# Antibody design against DNA protection during starvation protein 1

The site on DNA protection during starvation protein 1 posed a mixed chemical problem. Its largely helical surface set glutamates and arginines beside nonpolar side chains, so an antibody Fv had to cover greasy patches while accommodating charges of both signs.

Target sequence: MAKAPKKSSPASSAGKVPKKGGAVVAQESGSRNAPIINIGIERQDRAAIAEGLSRVLADTYTLYLTTHNFHWNVTGPHFNSLHAMFMGQYTELWGATDVLAERIRALGHYAPGSYAEFSKIATVPDVPQNPPKAMEMVRILVKGHETVSRIAREFIPVAEEAGDDPTADMLTARCTVHDQTAWMLRSLLED

Starting Fv: VH: QVQLVQSEAEVKKPGSSVKVSCKASGGTFSKMRLSWVRQAPGQGLEWMGGIIVKYDDANYAQKFQGRVTITADKSTSTAYMELSSLRSEDTAVYYCARISFVRKGKVYFFMDYWGQGTLVTVSS VL: DIQMTQSPSSLSASVGDRVTITCRASQSVLDNLNWYQQKPGKAPKLLIYAASTLQSGVPSRFSGSGSGTDFTLTISSLQPEDFATYYCQQAFYLAKTFGQGTKVEIK

In silico complex, binder last:
Amino acid sequence: MAKAPKKSSPASSAGKVPKKGGAVVAQESGSRNAPIINIGIERQDRAAIAEGLSRVLADTYTLYLTTHNFHWNVTGPHFNSLHAMFMGQYTELWGATDVLAERIRALGHYAPGSYAEFSKIATVPDVPQNPPKAMEMVRILVKGHETVSRIAREFIPVAEEAGDDPTADMLTARCTVHDQTAWMLRSLLED
Amino acid sequence: QVQLVQSEAEVKKPGSSVKVSCKASGGTFSKMRLSWVRQAPGQGLEWMGGIIVKYDDANYAQKFQGRVTITADKSTSTAYMELSSLRSEDTAVYYCARISFVRKGKVYFFMDYWGQGTLVTVSS
Amino acid sequence: DIQMTQSPSSLSASVGDRVTITCRASQSVLDNLNWYQQKPGKAPKLLIYAASTLQSGVPSRFSGSGSGTDFTLTISSLQPEDFATYYCQQAFYLAKTFGQGTKVEIK
């Protein structure tokens, strides 16, 4: 596939990334020569959706790290079952980060991918500095999954209104998994 | 244009419940996102919770978790807020408000349409 | 839930004065901050969203600034209709919490 020819100096466009209200708008990707994205979603809408997805990604990655940490550090009489359960859960979360990040890329924006970027936009609490006891680990994960499900749901109508049904579908699928995972974790807290 | 009309003022006894209604018109109710906000006499605004009508998905402020229930009836375009186990400090004006969003490089949420408010008085 | 703290709780000012109200969030809300005006007996009215964007129909004497945890509402030249109570609200987290309000009174 032939690349578009180069047309202008990047120095004259240094201020193209919009900044508003102190927070940086999600960075648009691609060189000046990159083909125009023509997937039926307007540029302003792609930027807003990418920003929403970036927030869901940051929370998903934070929850992933917390679950992986708990897999390493869980102790007590339920070690074997929790160790295995947390592995299945962080593995699913890890796969979800790729799905979310690649949709951001498909919309023409760079996905956030560093601890510093995630800490700025996540709403799920950071991994605890010291490992809590096993049942507190479970409580933290229930709240985390519930939070990510609700954050994802906030952005479904945003995607739908912009004609981005694929993103709305992805976010709906995330809600389903998070709700089910929260139920399974919550069941461990019952007598 | 969107209008939110709330039920009339009520007087309630401690320990009872109140259910305030908010009827929406001028928009597509099933696509609305609504919040409930109260204001005690001489006090500030206090967010209680909200609902995304399409999903029947309600969320609540921690302070009210367990006492408040927010629901919606699509057939009548009416949202409800029910507060149980009433106390005298629950005396307040209760507002419903629509949460809207804009896509301006980012997503921003805000409350642009408000009901007229419903005074609920809790007294012996 | 995240806490929003306004300062001052009240102030007295004269027509023509410059009025500044501050709002502090207990955690960063980026630029997801709204300002509302409320007059006695009336529902609140949206003035500013996204920290600094004026809602349609709001006079240009109102301005907002800030990001992260610290925000400011400014009225450059106070008018008689501006005597009211002002509220900030964060809309970053699921719980859309308000500040306690700042009452602007005639001196």

All structures and binding effects described here, however plausible, were computed rather than measured. Numbering is sequential along each chain, and binder residues are labelled heavy-chain or light-chain. Each step edited the baseline, meaning the best design up to that point.

## 1. Heavy-chain R33→E and R103→K, light-chain D31→T

For heavy-chain R33→E and R103→K with light-chain D31→T, predicted binding was far lower, and the baseline stood. Heavy-chain R33 had formed a salt bridge with target E154, heavy-chain R103 had bridged target D45 and E161, and light-chain D31 had rested against target G21. The variant had no reliable placement. Putting a carboxylate opposite target E154 probably caused repulsion, although the three edits were not separated.

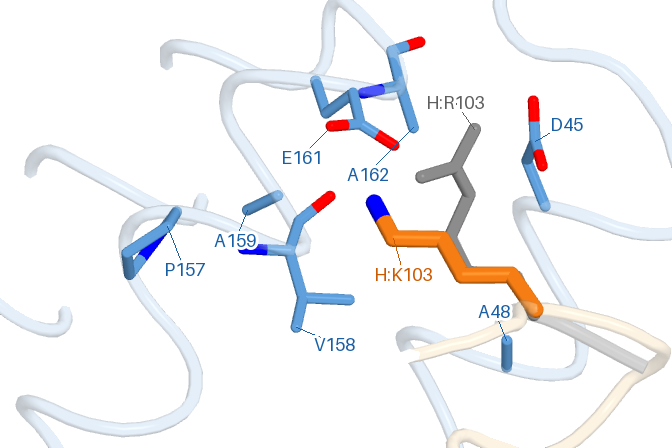
Heavy-chain R103→K is overlaid on the earlier pose near target D45, V158 and E161, with the old side chain gray, the new one orange and target residues blue. Each close-up shows one of several predicted models, with close polar atoms joined by dashes; the text goes by what most predictions agree on, which may be fewer bonds.

## 2. Light-chain N32→Y and K96→R

Together, light-chain N32→Y and K96→R improved predicted binding and were carried forward. In CDR-L1, the asparagine had made no lasting contact, whereas the longer tyrosine hydrogen-bonded to target E51. In CDR-L3, arginine kept the salt bridge that lysine had made with target E154. The added hydrogen bond was a plausible source of the gain, but arginine's broader charged group may also have helped.

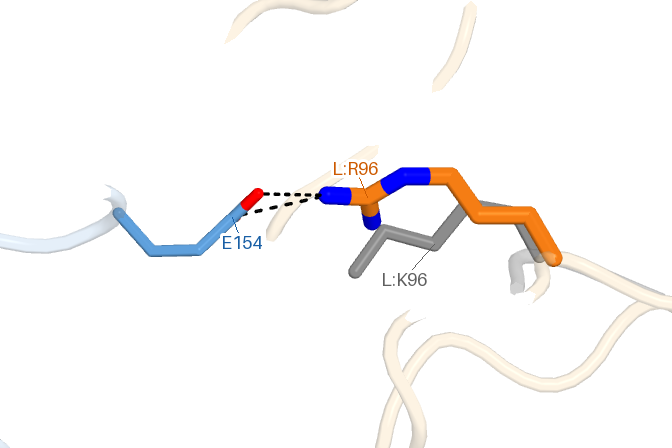
Light-chain K96→R is shown with target E154.

## 3. Heavy-chain D57→H

The binder bearing heavy-chain D57→H underperformed the baseline in prediction and was dropped. This CDR-H2 aspartate had formed salt bridges with target R150 and R153. Histidine lay against both arginines but bonded to neither. A bulkier ring with no compensating polar bond appeared to be a poor partner for this positive patch.

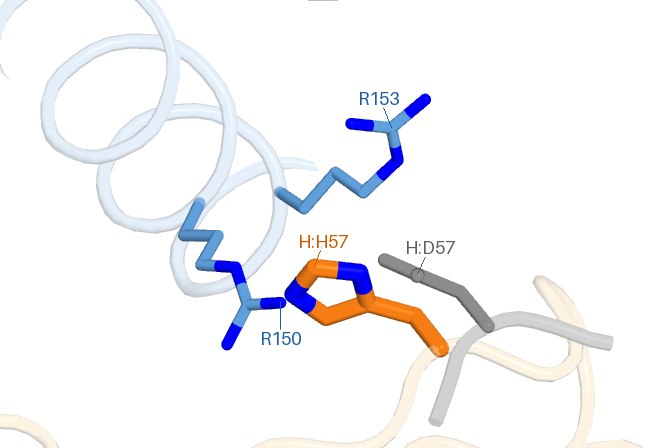
Heavy-chain D57→H is shown with target R150 and R153.

## 4. Light-chain L94→T

With light-chain L94→T installed, the Fv was predicted to be a superior binder and became the baseline. Threonine touched the same target residues as leucine had: R150, I151 and E154. Elsewhere, heavy-chain F109 gained contact with target F155, while heavy-chain R103 lost contact with target V158. The contacts did not clearly explain the gain, though a smaller, partly polar side chain may have sat more comfortably between two charged residues.

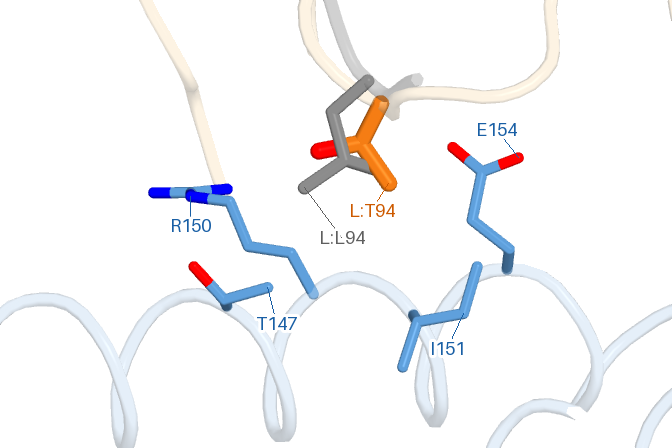
Light-chain L94→T is shown with target R150, I151 and E154.

## 5. Heavy-chain G105→P, light-chain D31→Y

The variant with heavy-chain G105→P and light-chain D31→Y was predicted to bind far worse and was discarded. The CDR-H3 glycine had only grazed target V25, A47, A48 and E51, and the aspartate by then had no consistent partner. No dependable complex emerged. Proline may have forced an unsuitable loop shape, or tyrosine may have crowded the edge of the site.

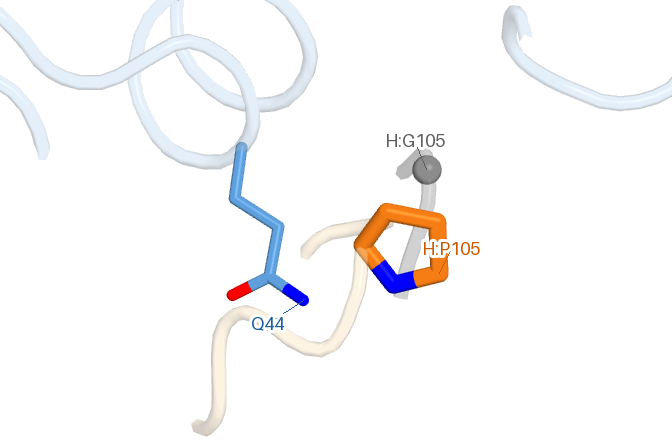
Heavy-chain G105→P is shown with target Q44.

## 6. Heavy-chain R33→M, D57→S and V107→T

Heavy-chain R33→M, D57→S and V107→T together strengthened predicted binding, and all three entered the baseline. Methionine in CDR-H1 gave up the salt bridge to target E154 but still lay against it. Serine replaced the aspartate's salt bridges with a hydrogen bond to target R153. Threonine, similar in shape to valine, kept the packing against target F155 and V158 and the backbone hydrogen bond to target E51, while adding a hydrogen bond to the backbone of target A48.

Heavy-chain I52 also gained contact with target E154, and heavy-chain R103 regained target V158, now bonding to its backbone too. No single edit could be credited, but the salt bridges at heavy-chain positions 33 and 57 were evidently dispensable in this combination.

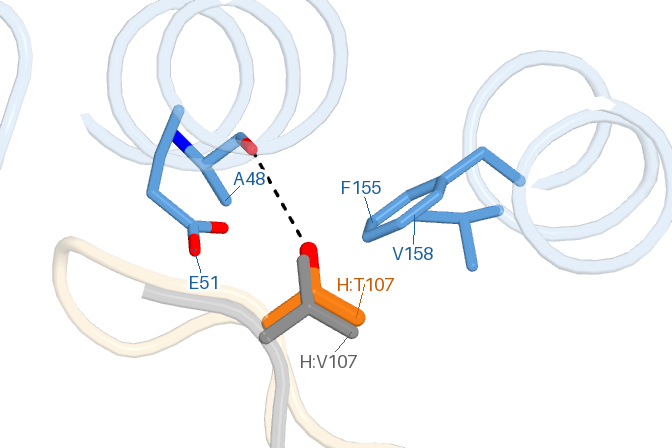
Heavy-chain V107→T is shown with target A48, E51, F155 and V158.

## 7. Heavy-chain I52→V and T107→A, light-chain L30→R

For heavy-chain I52→V and T107→A with light-chain L30→R, computed binding was lower, so the baseline remained. Isoleucine had packed against target R153 and E154, whereas the shorter valine only brushed R153. Alanine still touched target F155 and V158 but lost both of threonine's hydrogen bonds. Arginine exchanged leucine's contact with target A23 for a salt bridge to target E51 and contact with target I121. Those gains apparently failed to offset the losses, which extended to contacts with target G21 and V25.

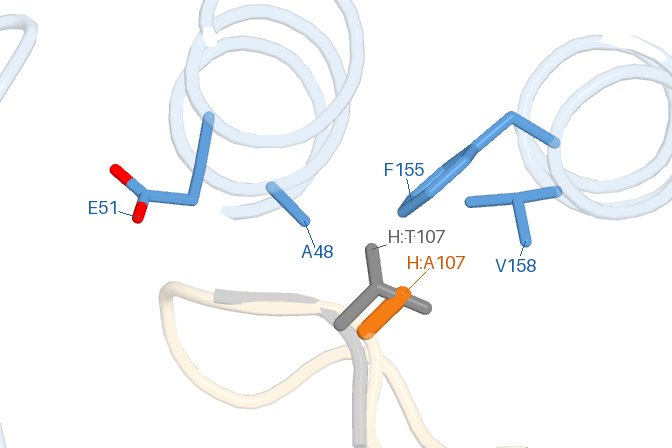
Heavy-chain T107→A is shown with target A48, E51, F155 and V158.

## 8. Heavy-chain Y55→N and F109→H, light-chain L30→Y

Introducing heavy-chain Y55→N and F109→H with light-chain L30→Y severely impaired predicted binding, and none was kept. Heavy-chain Y55 had packed against target I156 and hydrogen-bonded to target E160. Heavy-chain F109 had covered target E154, F155 and V158, and light-chain L30 had touched target A23. The variant could not be placed with confidence. Making two aromatic contacts smaller and more polar probably removed useful packing.

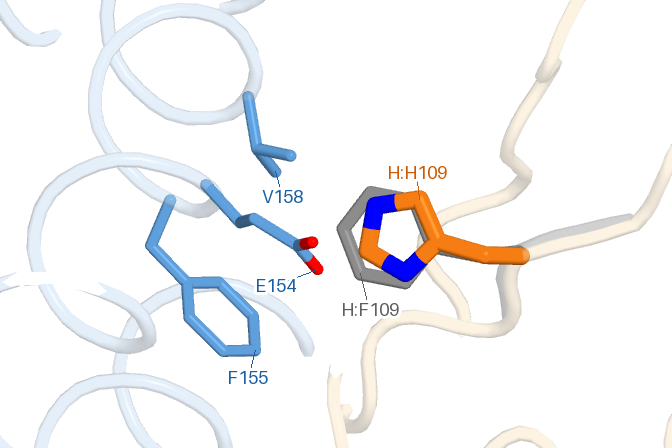
Heavy-chain F109→H is overlaid on the earlier pose beside target E154, F155 and V158.

## 9. Heavy-chain G105→A

The binder bearing heavy-chain G105→A performed much like the baseline in prediction, and glycine was retained. Alanine skimmed target Q44, A47, A48 and E51 much as glycine had, while light-chain L30 lost contact with target A23. The position seemed to have room for a methyl group but to gain nothing from it.

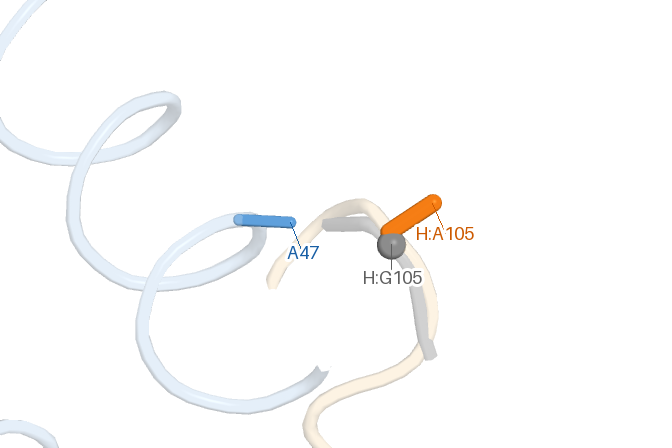
Heavy-chain G105→A is shown with target A47.

## 10. Heavy-chain Y55→F, light-chain Y93→M

With heavy-chain Y55→F and light-chain Y93→M installed, the Fv was modelled as a far inferior binder and was set aside. Phenylalanine lost the hydrogen bond to target E160 and the packing against target I156, merely grazing target E161. Methionine lost tyrosine's contact with target T123. The Fv shifted, and other heavy-chain contacts with target E154 and P157 disappeared. The heavy-chain Y55 hydroxyl may have helped fix the orientation, although the light-chain edit could also have been responsible.

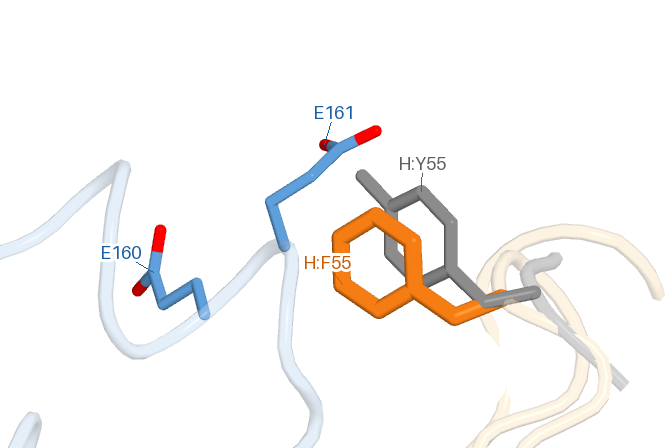
Heavy-chain Y55→F is shown with target E160 and E161, with the old binder overlaid on the new pose.

## 11. Heavy-chain K106→R

The heavy-chain K106→R variant was predicted to bind far worse, leaving the baseline in place. This CDR-H3 lysine had lain against target V25 and E51, whereas arginine found no stable partner. Hydrogen bonds from heavy-chain T107 to target A48 and from light-chain T94 to target R150, both present in the baseline, were also lost. Since charge was conserved and the edit stood alone, the likely problem was the fit of arginine's wide, flat tip.

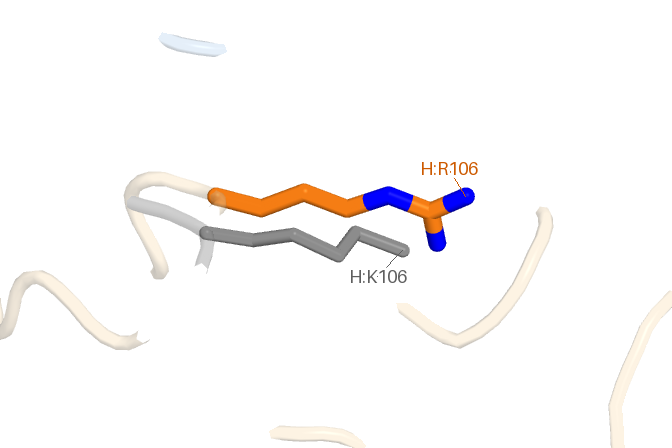
Heavy-chain K106→R is shown with the old binder overlaid on the new pose and no target residue close enough to draw.

## 12. Light-chain Y32→N, F92→Y and Y93→L

Light-chain Y32→N, F92→Y and Y93→L weakened predicted binding and were not adopted. Reverting to asparagine removed the hydrogen bond to target E51 and packing against target R55. The new tyrosine kept phenylalanine's contacts with target R55, I121 and T123 and added a hydrogen bond to the I121 backbone. Leucine still touched target T123. Heavy-chain R103 also lost its bond to the backbone of target V158. Losing light-chain Y32 was the likeliest cause, consistent with step 2, though it was not isolated.

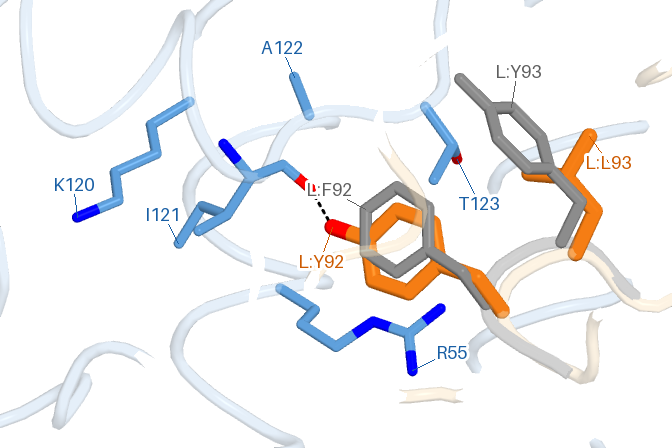
Light-chain F92→Y and Y93→L are shown with target R55, I121 and T123.

## 13. Heavy-chain F109→M, light-chain L30→S and R96→H

For heavy-chain F109→M with light-chain L30→S and R96→H, expected binding was far lower, and the edits were dropped. Methionine touched target E154 but no longer reached F155 or V158. Serine lost leucine's contact with target A23, and histidine only brushed target E154, where arginine had formed a salt bridge. The Fv moved and shed further heavy-chain contacts. Weakening nonpolar packing and a charge pair together probably unsettled the centre of the interface.

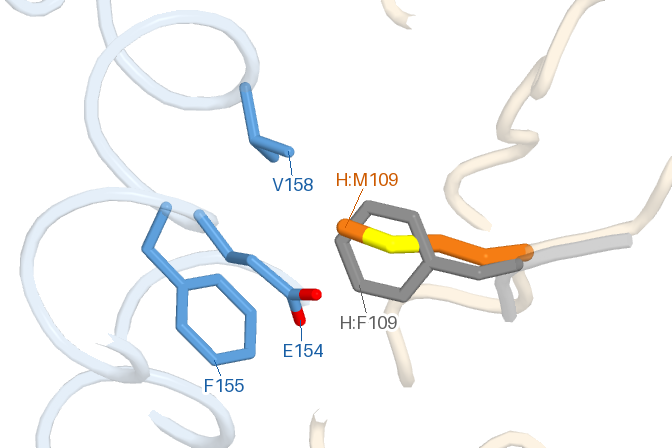
Heavy-chain F109→M is shown with target E154, F155 and V158.

## 14. Heavy-chain Y55→V, light-chain Y93→F

Heavy-chain Y55→V with light-chain Y93→F sharply impaired predicted binding, and the baseline held. The two tyrosines had engaged target I156 and E160, and target T123, respectively. The variant gave no trustworthy structure. Valine lacked both the reach and the hydroxyl to bond with target E160. Every replacement of heavy-chain Y55 accompanied a large predicted loss, though always alongside other edits.

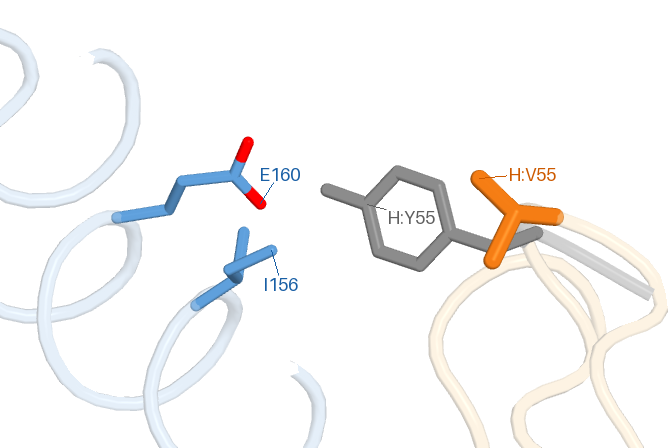
Heavy-chain Y55→V is overlaid on the earlier pose beside target I156 and E160.

## The best design and what the target favored

The best design came from step 6. It carried heavy-chain R33→M, D57→S and V107→T with light-chain N32→Y, L94→T and K96→R. Its interface was modelled with confidence, and its predicted binding was far better than that of the starting Fv.

Final Fv: VH: QVQLVQSEAEVKKPGSSVKVSCKASGGTFSKMMLSWVRQAPGQGLEWMGGIIVKYDSANYAQKFQGRVTITADKSTSTAYMELSSLRSEDTAVYYCARISFVRKGKTYFFMDYWGQGTLVTVSS VL: DIQMTQSPSSLSASVGDRVTITCRASQSVLDYLNWYQQKPGKAPKLLIYAASTLQSGVPSRFSGSGSGTDFTLTISSLQPEDFATYYCQQAFYTARTFGQGTKVEIK

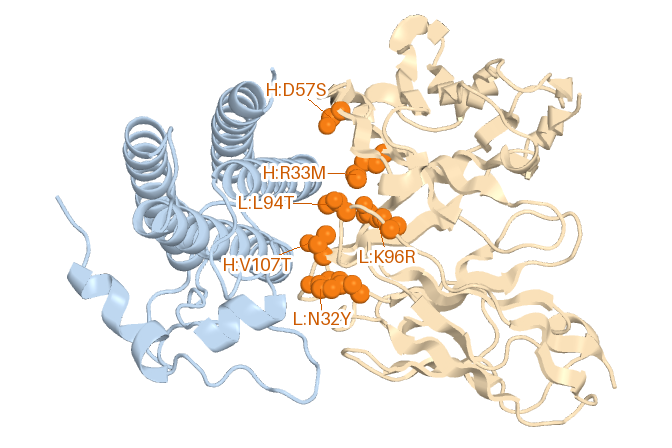
The final complex is shown with the target pale blue, the binder pale orange and side chains that differ from the start as orange spheres.

The predictions favored nonpolar cover over target F155, P157 and V158, supplied by heavy-chain F101 and F109 and by T107, which also bonded to the target backbone. Around that patch, target acids were met by basic side chains: heavy-chain R103 for D45 and E161, heavy-chain K54 for E160, and light-chain R96 for E154. Tyrosines at heavy-chain 55 and light-chain 32 combined packing with hydrogen bonds to target E160 and E51, while light-chain F92 covered target R55, I121 and T123. Near target R150 and R153, the favored design used small hydroxyl-bearing residues, light-chain T94 and heavy-chain S57.

The clearest edits to avoid, each predicted to be harmful alone, were heavy-chain K106→R and D57→H. With less certainty, the predictions also argued against an acid facing target E154, proline at heavy-chain 105, trimming heavy-chain I52 or T107, and replacing heavy-chain Y55 or F109.